# Substitutions in a minibinder against an arthropod MADF domain-containing protein

The target is a MADF domain-containing protein from Arthropoda.

Target sequence: MEWSNDEVIEFLQLYEGYPQIWNPRHPGHKNRNIVHDAWKEIENKLSVKTDITEIKKKKDSLMATYRKLLNKVKASKGTGSGTKDVIQPDWFAYNAMSFLHGIYVAKKTISTEAAVASSINRFM

Starting binder sequence: DEIKDELRKLDDKMYEIFYAIIDSLERLAALAEAEGNDEMEQAVLQFYGDEMFAHEKNYDIIDELLNQ

Predicted complex (target, then binder):
Amino acid sequence: MEWSNDEVIEFLQLYEGYPQIWNPRHPGHKNRNIVHDAWKEIENKLSVKTDITEIKKKKDSLMATYRKLLNKVKASKGTGSGTKDVIQPDWFAYNAMSFLHGIYVAKKTISTEAAVASSINRFM
Amino acid sequence: DEIKDELRKLDDKMYEIFYAIIDSLERLAALAEAEGNDEMEQAVLQFYGDEMFAHEKNYDIIDELLNQ
Repeated sequence: MEWSNDEVIEFLQLYEGYPQIWNPRHPGHKNRNIVHDAWKEIENKLSVKTDITEIKKKKDSLMATYRKLLNKVKASKGTGSGTKDVIQPDWFAYNAMSFLHGIYVAKKTISTEAAVASSINRFM
Repeated sequence: DEIKDELRKLDDKMYEIFYAIIDSLERLAALAEAEGNDEMEQAVLQFYGDEMFAHEKNYDIIDELLNQ
């Protein structure tokens, strides 16, 4: 089934609201019943009349494109950064998937280590 | 069913290994950044992203198998 761009954006906005599906650190992620309930809510709310299997196939297709574009962006930042423009994808859904950037790019953790060290190393 | 019991054991092991890997990769990325080792940092970030995408796919595969 072919989805319009507006239908894809609608799906991505719904999907963003269920971090138990896409955030492995969310406390509900390991509970498959909680994740299944989130997919049922997406199915019920989505204007495209289809089942969860087809919605998951669309999600897989969007993730494959997102992965390719994210890898191009990461490569452009890592090479020639002093002399090259960072690639800015022009795919209509890339910005709508920006909530995933924190999942698929490791967060900078120096501040995290410093915060943990500060709590422990309070000289107590 | 014996097969589903083995799938659930696989699922538990998948989570255990996955979280250990991404915790280590996050720490490695931080260390590489702190040392200014850009080449190492980029390699670790690529590995982290690849592990996250693999988890996302493996999660769905196991879910399909459990619902057969």

All structures and effects on binding described here come from computation rather than experiment.

## M14L, E26S, E56R

In the binder's first helix, Met14 grazes target Arg32 and Glu26 forms a salt bridge with target Arg25. In its second, Glu56 pairs with target Lys59, close to target Asp60. The mutant is predicted to bind far more weakly than the start. It cannot be placed reliably on the target, so its contacts are unknown. Removing two acids and bringing arginine near Lys59 may spoil the charge match.

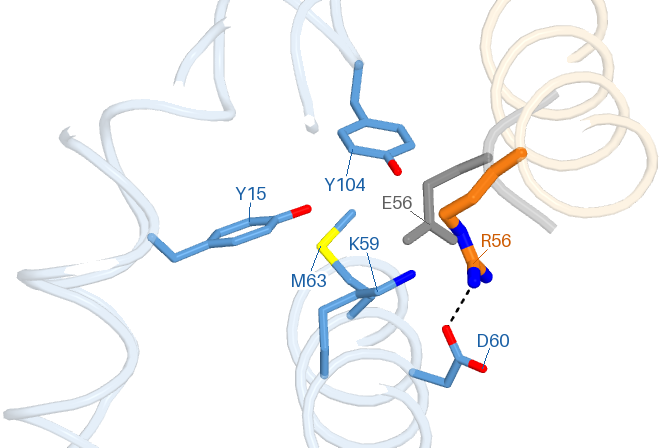
E56R near target Lys59 and Asp60, with the old side chain gray, the new one orange and target residues blue. In every panel, a dashed line is a polar contact in that particular model; the text counts only contacts that most of the models share.

## E33G, E56F, D63A

Binder Glu33 rests against target Lys108, Glu56 pairs with target Lys59, and Asp63 bridges target Arg32 and Lys56. These substitutions are predicted to impair binding. Phe56 reaches target Trp22, Pro24 and His29, while Gly33 and Ala63 make little or no contact. The aromatic packing apparently does not repay the lost salt bridges, and glycine may also loosen the helix.

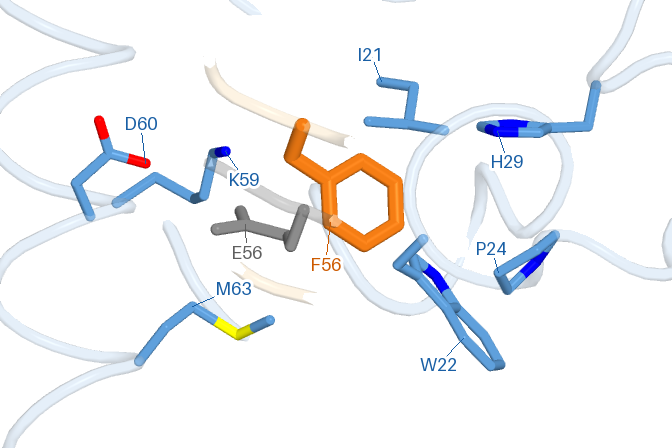
E56F with target Trp22, Pro24, His29 and Lys59.

## Y48F, Y59F, L66V

Binder Tyr48 lies along target Tyr104, Val105 and Ala106. Tyr59 contacts target His29, Arg32 and Val35 and hydrogen-bonds to the His29 backbone; Leu66 brushes Arg32. Weaker binding is predicted. Both phenylalanines preserve the ring packing, but the His29 hydrogen bond disappears and Val66 has no lasting partner. The Tyr59 hydroxyl may therefore matter, although its effect is not isolated.

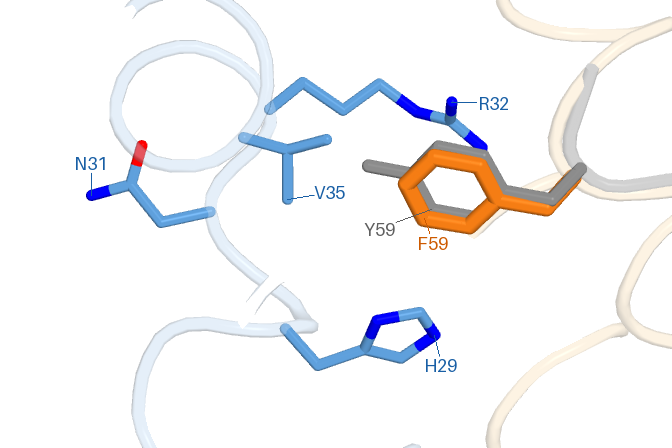
Y59F with target His29, Arg32 and Val35.

## Y15Q, D63Y, L66W

Binder Tyr15 leans on target Lys30, Asp63 pairs with target Arg32 and Lys56, and Leu66 just reaches Arg32. This mutant is predicted to bind more tightly and becomes the working design.

The binder shifts, with Gln15 hydrogen-bonding to the target Lys30 backbone and Tyr63 lying against target Arg32 and His36; Trp66 remains peripheral. Binder Glu41 gains a salt bridge to target Lys74 and Ile22 meets target Pro24, though binder Phe53 loses several contacts. The gain may reflect this rearrangement as a whole.

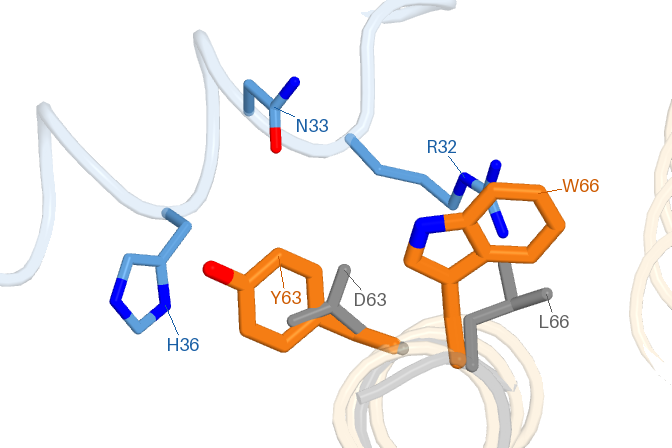
D63Y and L66W near target Arg32 and His36, with the old binder laid onto the new pose.

## Q15Y, E56Y, Y63D

Binder Gln15 bonds to the target Lys30 backbone, Glu56 pairs with target Lys59, and Tyr63 contacts target Arg32 and His36. The combination is predicted to impair binding greatly. In a shifted pose, binder Tyr15 and Asp63 recover their starting contacts, while Tyr56 bonds to the target Trp22 backbone. Because the other two substitutions restore starting residues, losing the acid at position 56 is a plausible cause.

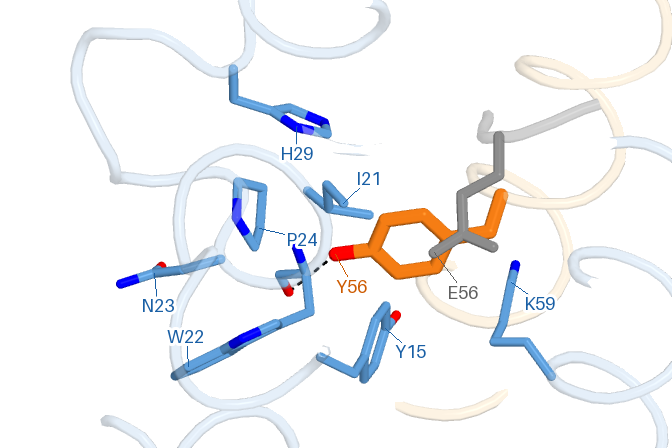
E56Y with target Trp22 and Lys59.

## L31E, Q46N, D60F

Binder Leu31 has no persistent target contact, Gln46 hydrogen-bonds with target Arg67 and Asn71, and binder Asp60 pairs with target Lys56. The mutant is predicted to bind much more weakly. The pose changes and Phe60 meets target Trp39, but neither Glu31 nor Asn46 engages the target. Asparagine may be too short to replace glutamine here, compounding the loss of the salt bridge.

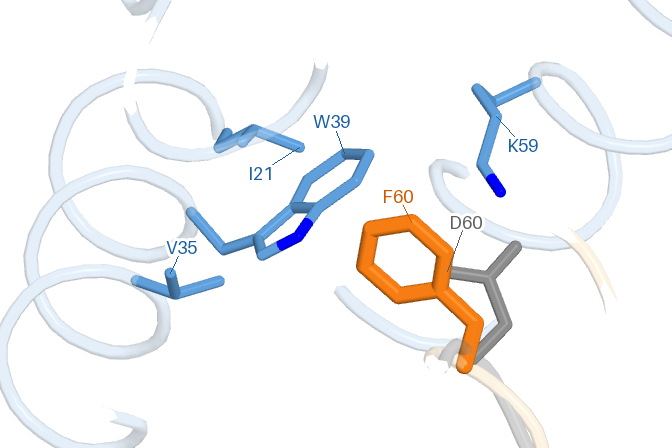
D60F near target Trp39 and Lys59, with the old binder laid onto the new pose.

## D11G, I22V, E56D

Binder Asp11 pairs with target Arg32, Ile22 sits against target Pro24 and Arg25, and Glu56 pairs with target Lys59. A large loss of binding is predicted. Asp56 keeps its salt bridge in a shifted pose, whereas Gly11 and Val22 only skim the target. Trimming these two first-helix side chains seems the likelier cause, particularly as glycine also destabilizes helices.

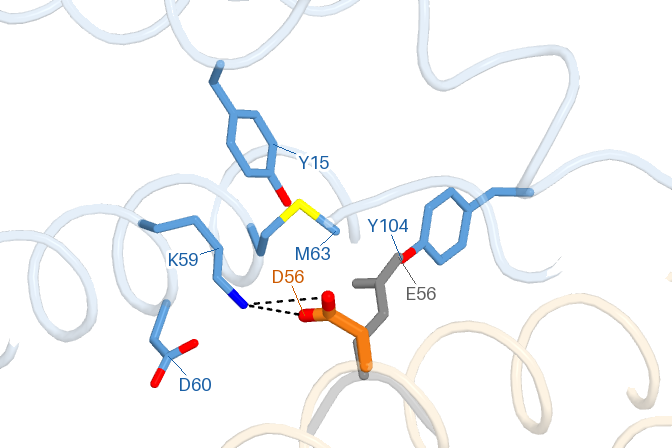
E56D near target Lys59 and Asp60, with the old binder laid onto the new pose.

## Y19D, I22F, Y59W

Binder Tyr19 bonds to the target Pro24 backbone and touches target Lys30, while Ile22 contacts target Pro24 and Arg25. Tyr59 bonds to the target backbone at His29, Asn31 and Arg32. These substitutions are predicted to impair binding severely. No dependable pose emerges, so contacts cannot explain the result; removing both hydrogen-bonding tyrosines may contribute.

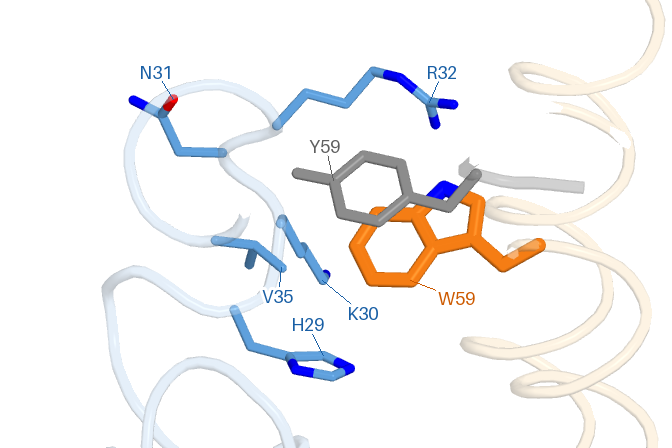
Y59W with target His29, Asn31, Arg32 and Val35.

## L45Q, E56D, Y63D

Binder Leu45 touches target Val105, Glu56 pairs with target Lys59, and Tyr63 rests on target Arg32 and His36. Together the substitutions are predicted to improve binding, and all three enter the working design.

Gln45 keeps the Val105 contact and adds backbone-mediated hydrogen bonds with target Lys74 and Ala106. Asp56 retains Lys59, and Asp63 again bridges target Arg32 and Lys56. As the pose shifts, binder Glu26 meets Ala106, and binder Ala30 and Glu41 engage target Lys108. Closer engagement of this loop may help, but no substitution can be credited alone: E56D and Y63D each appear in an earlier mutant predicted to bind far more weakly.

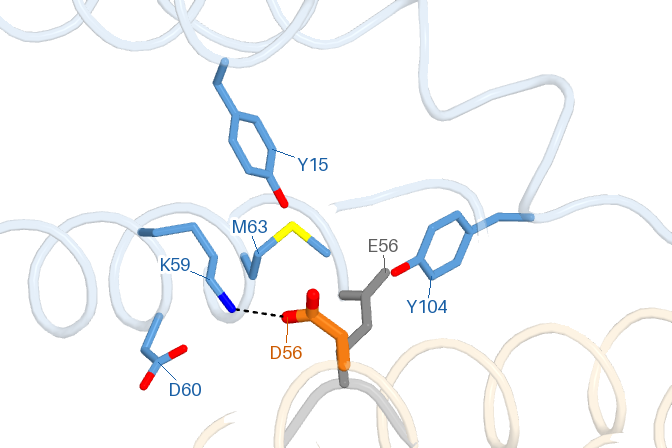
E56D beside target Lys59, Asp60 and Met63, with the old binder laid onto the new pose.

## Q15R, Y19F, Y59R

Binder Gln15 now only grazes target Arg32, while Tyr19 and Tyr59 bond to the backbones of target Pro24 and His29, respectively. The mutant is predicted to bind more weakly. Arg15 contacts target Lys30, and Phe19 stays on Pro24 without the hydrogen bond. Arg59 keeps the His29 bond but loses the ring's packing. Each tyrosine probably serves by combining both kinds of interaction.

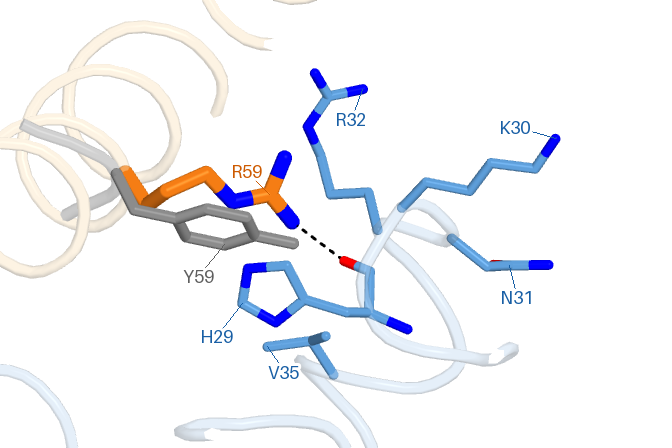
Y59R with target His29, Arg32 and Val35.

## F18W, D23E, Y48I

Binder Phe18 covers target Pro24, Asp23 pairs with target Arg25, and Tyr48 spans target Tyr104 to Ala106. Replacing them is predicted to impair binding. Trp18 still meets Pro24, but Glu23 and Ile48 have no stable partners. A short, branched side chain probably cannot cover the loop as a ring does, and conserving charge does not conserve the salt bridge.

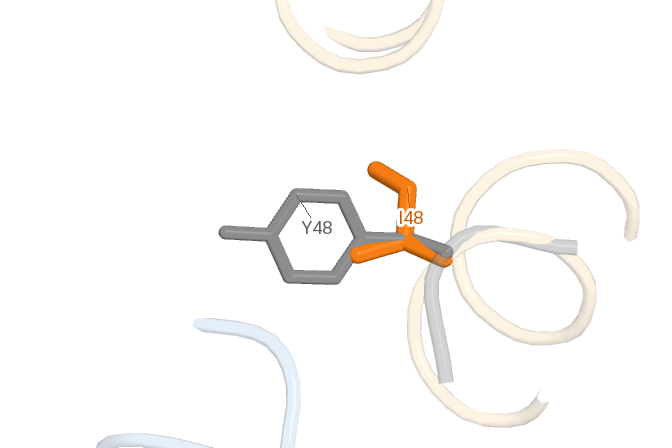
Y48I, with the old binder laid onto the new pose and no target residue near enough to draw.

## D11Q, H55L, D60Q

Binder Asp11 and Asp60 pair with target Arg32 and Lys59, respectively, and His55 hydrogen-bonds to target His29. Much weaker binding is predicted. Gln11 makes only glancing contacts, Leu55 meets target Pro24, and Gln60 lies against target Asp60. Binder Tyr59 also loses its His29 bond. Relieving repulsion between the two chains' Asp60 residues apparently cannot offset these polar losses.

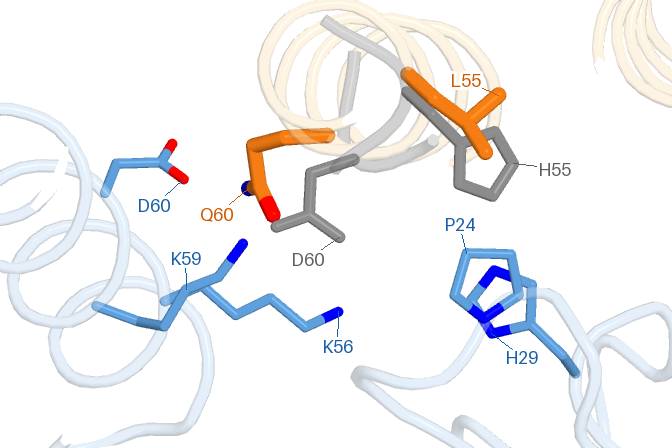
D60Q and H55L with target Pro24, His29, Lys59 and Asp60.

## E26F, M52I, F53M

Binder Glu26 pairs with target Arg25, and Met52 contacts target Pro24, Ile103 and Tyr104. Phe53 nestles among target Met63, Tyr66, Arg67, Leu70 and Tyr104. This mutant is predicted to bind more weakly. Phe26 trades the salt bridge for contact with target Ala106 to Lys108, Ile52 keeps only Tyr104, and Met53 misses Tyr66 and Leu70. Poorer filling of this largely hydrophobic patch likely contributes.

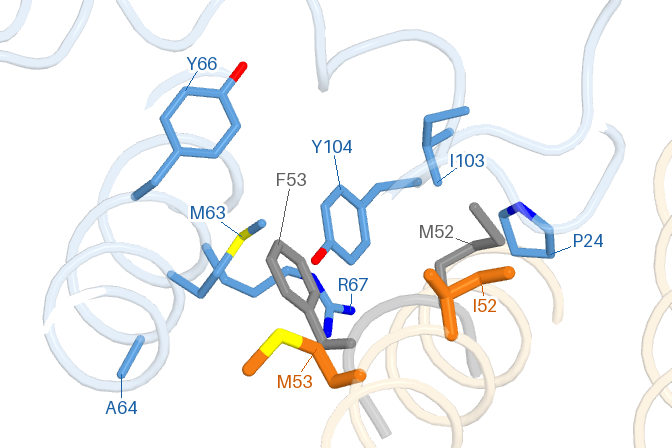
F53M and M52I with target Met63, Tyr66, Ile103 and Tyr104.

## F18M, F53L, D56L

Binder Phe18 rests on target Pro24, Phe53 fills the patch around target Met63 and Tyr104, and Asp56 pairs with target Lys59. The substitutions are predicted to impair binding sharply. Met18 and Leu53 scarcely reach their partners, and Leu56 contacts target Trp22 instead of Lys59. Hydrophobicity alone seems unable to replace two rings and a charge.

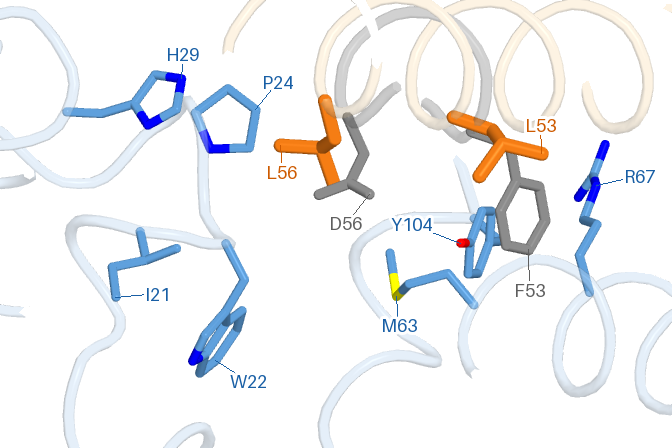
D56L and F53L with target Trp22, Met63, Arg67 and Tyr104.

## E33D, Q45E, Y59A

Binder Glu33 pairs with target Lys108, Gln45 bonds with target Lys74 and Ala106, and Tyr59 lies against target His29, Arg32 and Val35. Binding is predicted to weaken greatly. Asp33 touches Lys108 without a salt bridge, Glu45 keeps only Ala106, and Ala59 hardly reaches Arg32. Removing the tyrosine's ring and hydroxyl is plausibly the largest cost.

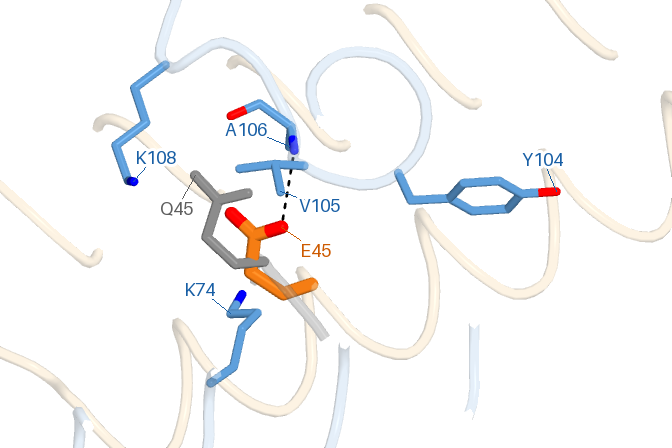
Q45E with target Lys74, Val105 and Ala106.

## Q45Y, M52L, D63Q

Binder Gln45 engages target Lys74, Val105 and Ala106; Met52 contacts target Pro24, Ile103 and Tyr104; and Asp63 bridges target Arg32 and Lys56. The mutant is predicted to bind far more weakly. Tyr45 retains only Val105, Leu52 loses Tyr104, and Gln63 disengages. The pose shifts and binder Tyr48 leaves Val105 and Ala106, suggesting a poorer fit along that loop.

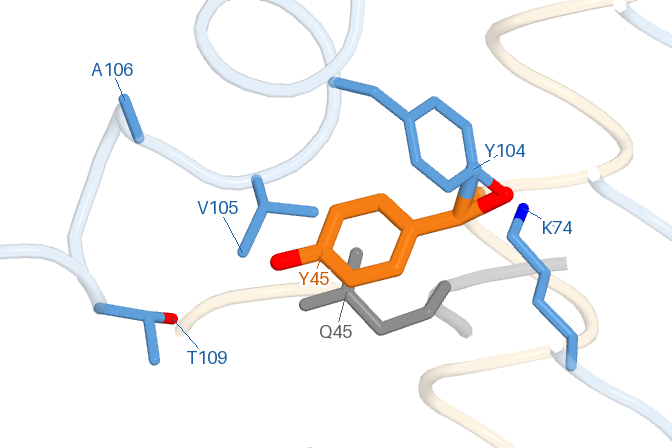
Q45Y with target Lys74, Val105 and Ala106.

## Q15R, D23L, D56N

Binder Gln15 brushes target Arg32, while Asp23 and Asp56 pair with target Arg25 and Lys59, respectively. This set is predicted to impair binding strongly. Arg15 brings positive charge near Arg32, Leu23 finds no steady partner, and Asn56 hydrogen-bonds to target Tyr15 and Lys59. Losing two acids while adding a base probably suits this positively charged surface poorly.

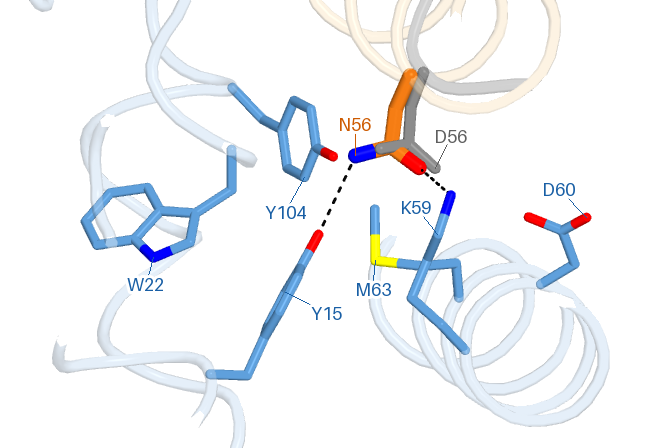
D56N with target Tyr15, Lys59 and Asp60.

## A30D, Q45L, D63S

Binder Ala30 touches target Lys108, Gln45 bonds with target Lys74 and Ala106, and Asp63 bridges target Arg32 and Lys56. Predicted binding is essentially unchanged, and the working design is retained. Asp30 loses contact, Leu45 rests on Ala106, and Ser63 hydrogen-bonds to Arg32. The reduced contacts do not explain this tolerance, which suggests that neither the Gln45 hydrogen bonds nor the Asp63 salt bridges are indispensable.

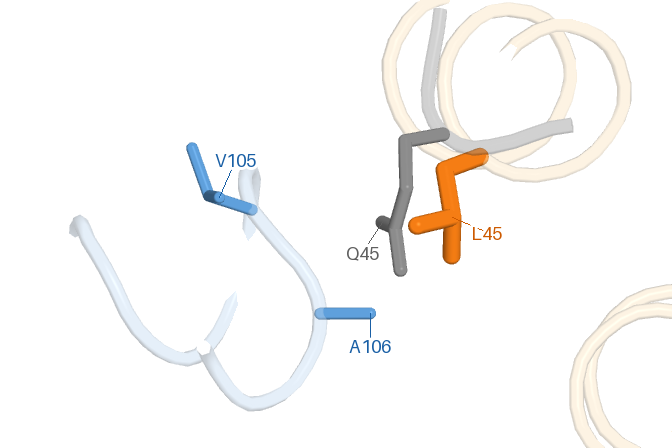
Q45L with target Val105 and Ala106.

## Y19D, F53D, Y59W

Binder Tyr19 and Tyr59 bond to the backbones of target Pro24 and His29, and Phe53 occupies the patch around target Met63 and Tyr104. The mutant is predicted to bind much more weakly. Asp19 pairs with target Arg25 and Lys30, Asp53 pairs with target Arg67, and Trp59 keeps its packing without the His29 bond. New salt bridges appear to be a poor exchange for aromatic contacts.

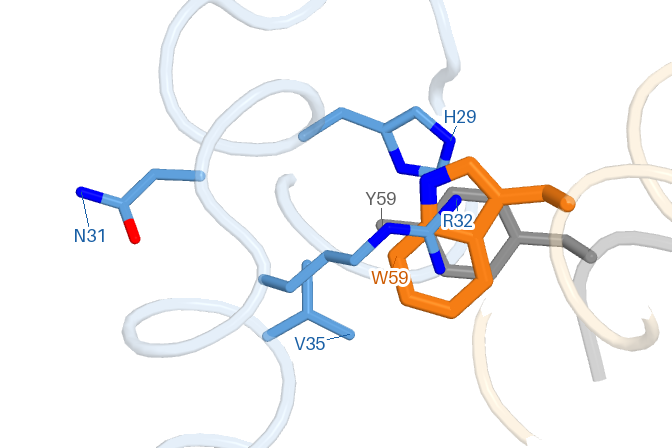
Y59W beside target His29, Arg32 and Val35.

## Y15Q, L45Q, E56D and L66W combined

The best design is the L45Q, E56D, Y63D mutant, which inherits Y15Q and L66W and returns position 63 to its original aspartate. It is predicted to bind far more tightly than the start, with a confidently modelled interface.

Final binder sequence: DEIKDELRKLDDKMQEIFYAIIDSLERLAALAEAEGNDEMEQAVQQFYGDEMFAHDKNYDIIDELWNQ

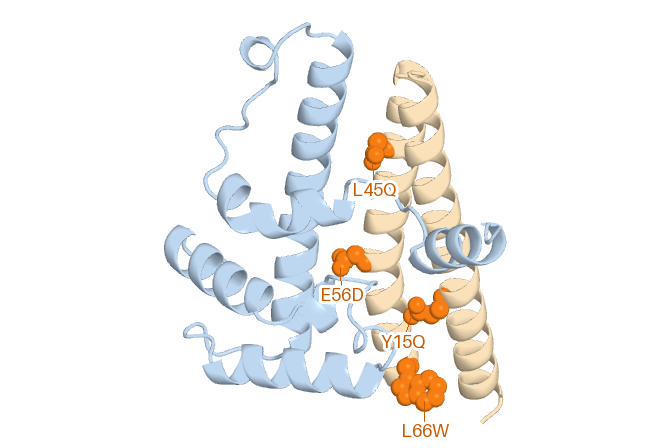
The final complex, with the target pale blue, the binder pale orange and side chains that differ from the start as orange spheres.

Because every mutant combines substitutions, preferences at single positions are inferences. The predictions favor an interface carried by aromatic and hydrophobic binder residues: Phe18 and Tyr19 on target Pro24, Tyr48 and Met52 along target Ile103 to Ala106, Phe53 in the patch around target Met63, and Tyr59 against target His29, Arg32 and Val35. Tyrosine suits positions 19 and 59, where it both packs and bonds to the target backbone.

Around these, the predictions favor acids at binder positions 11, 23, 26, 56 and 60, facing target Arg32, Arg25 and Lys59. Position 45 accommodates glutamine or leucine, and position 63 accepts aspartate, tyrosine or serine, depending on context. The changes to avoid are shrinking the aromatic side chains or exchanging them for charges, neutralizing the acid at position 56, introducing glycine into the helices, and placing arginine beside the target's basic residues.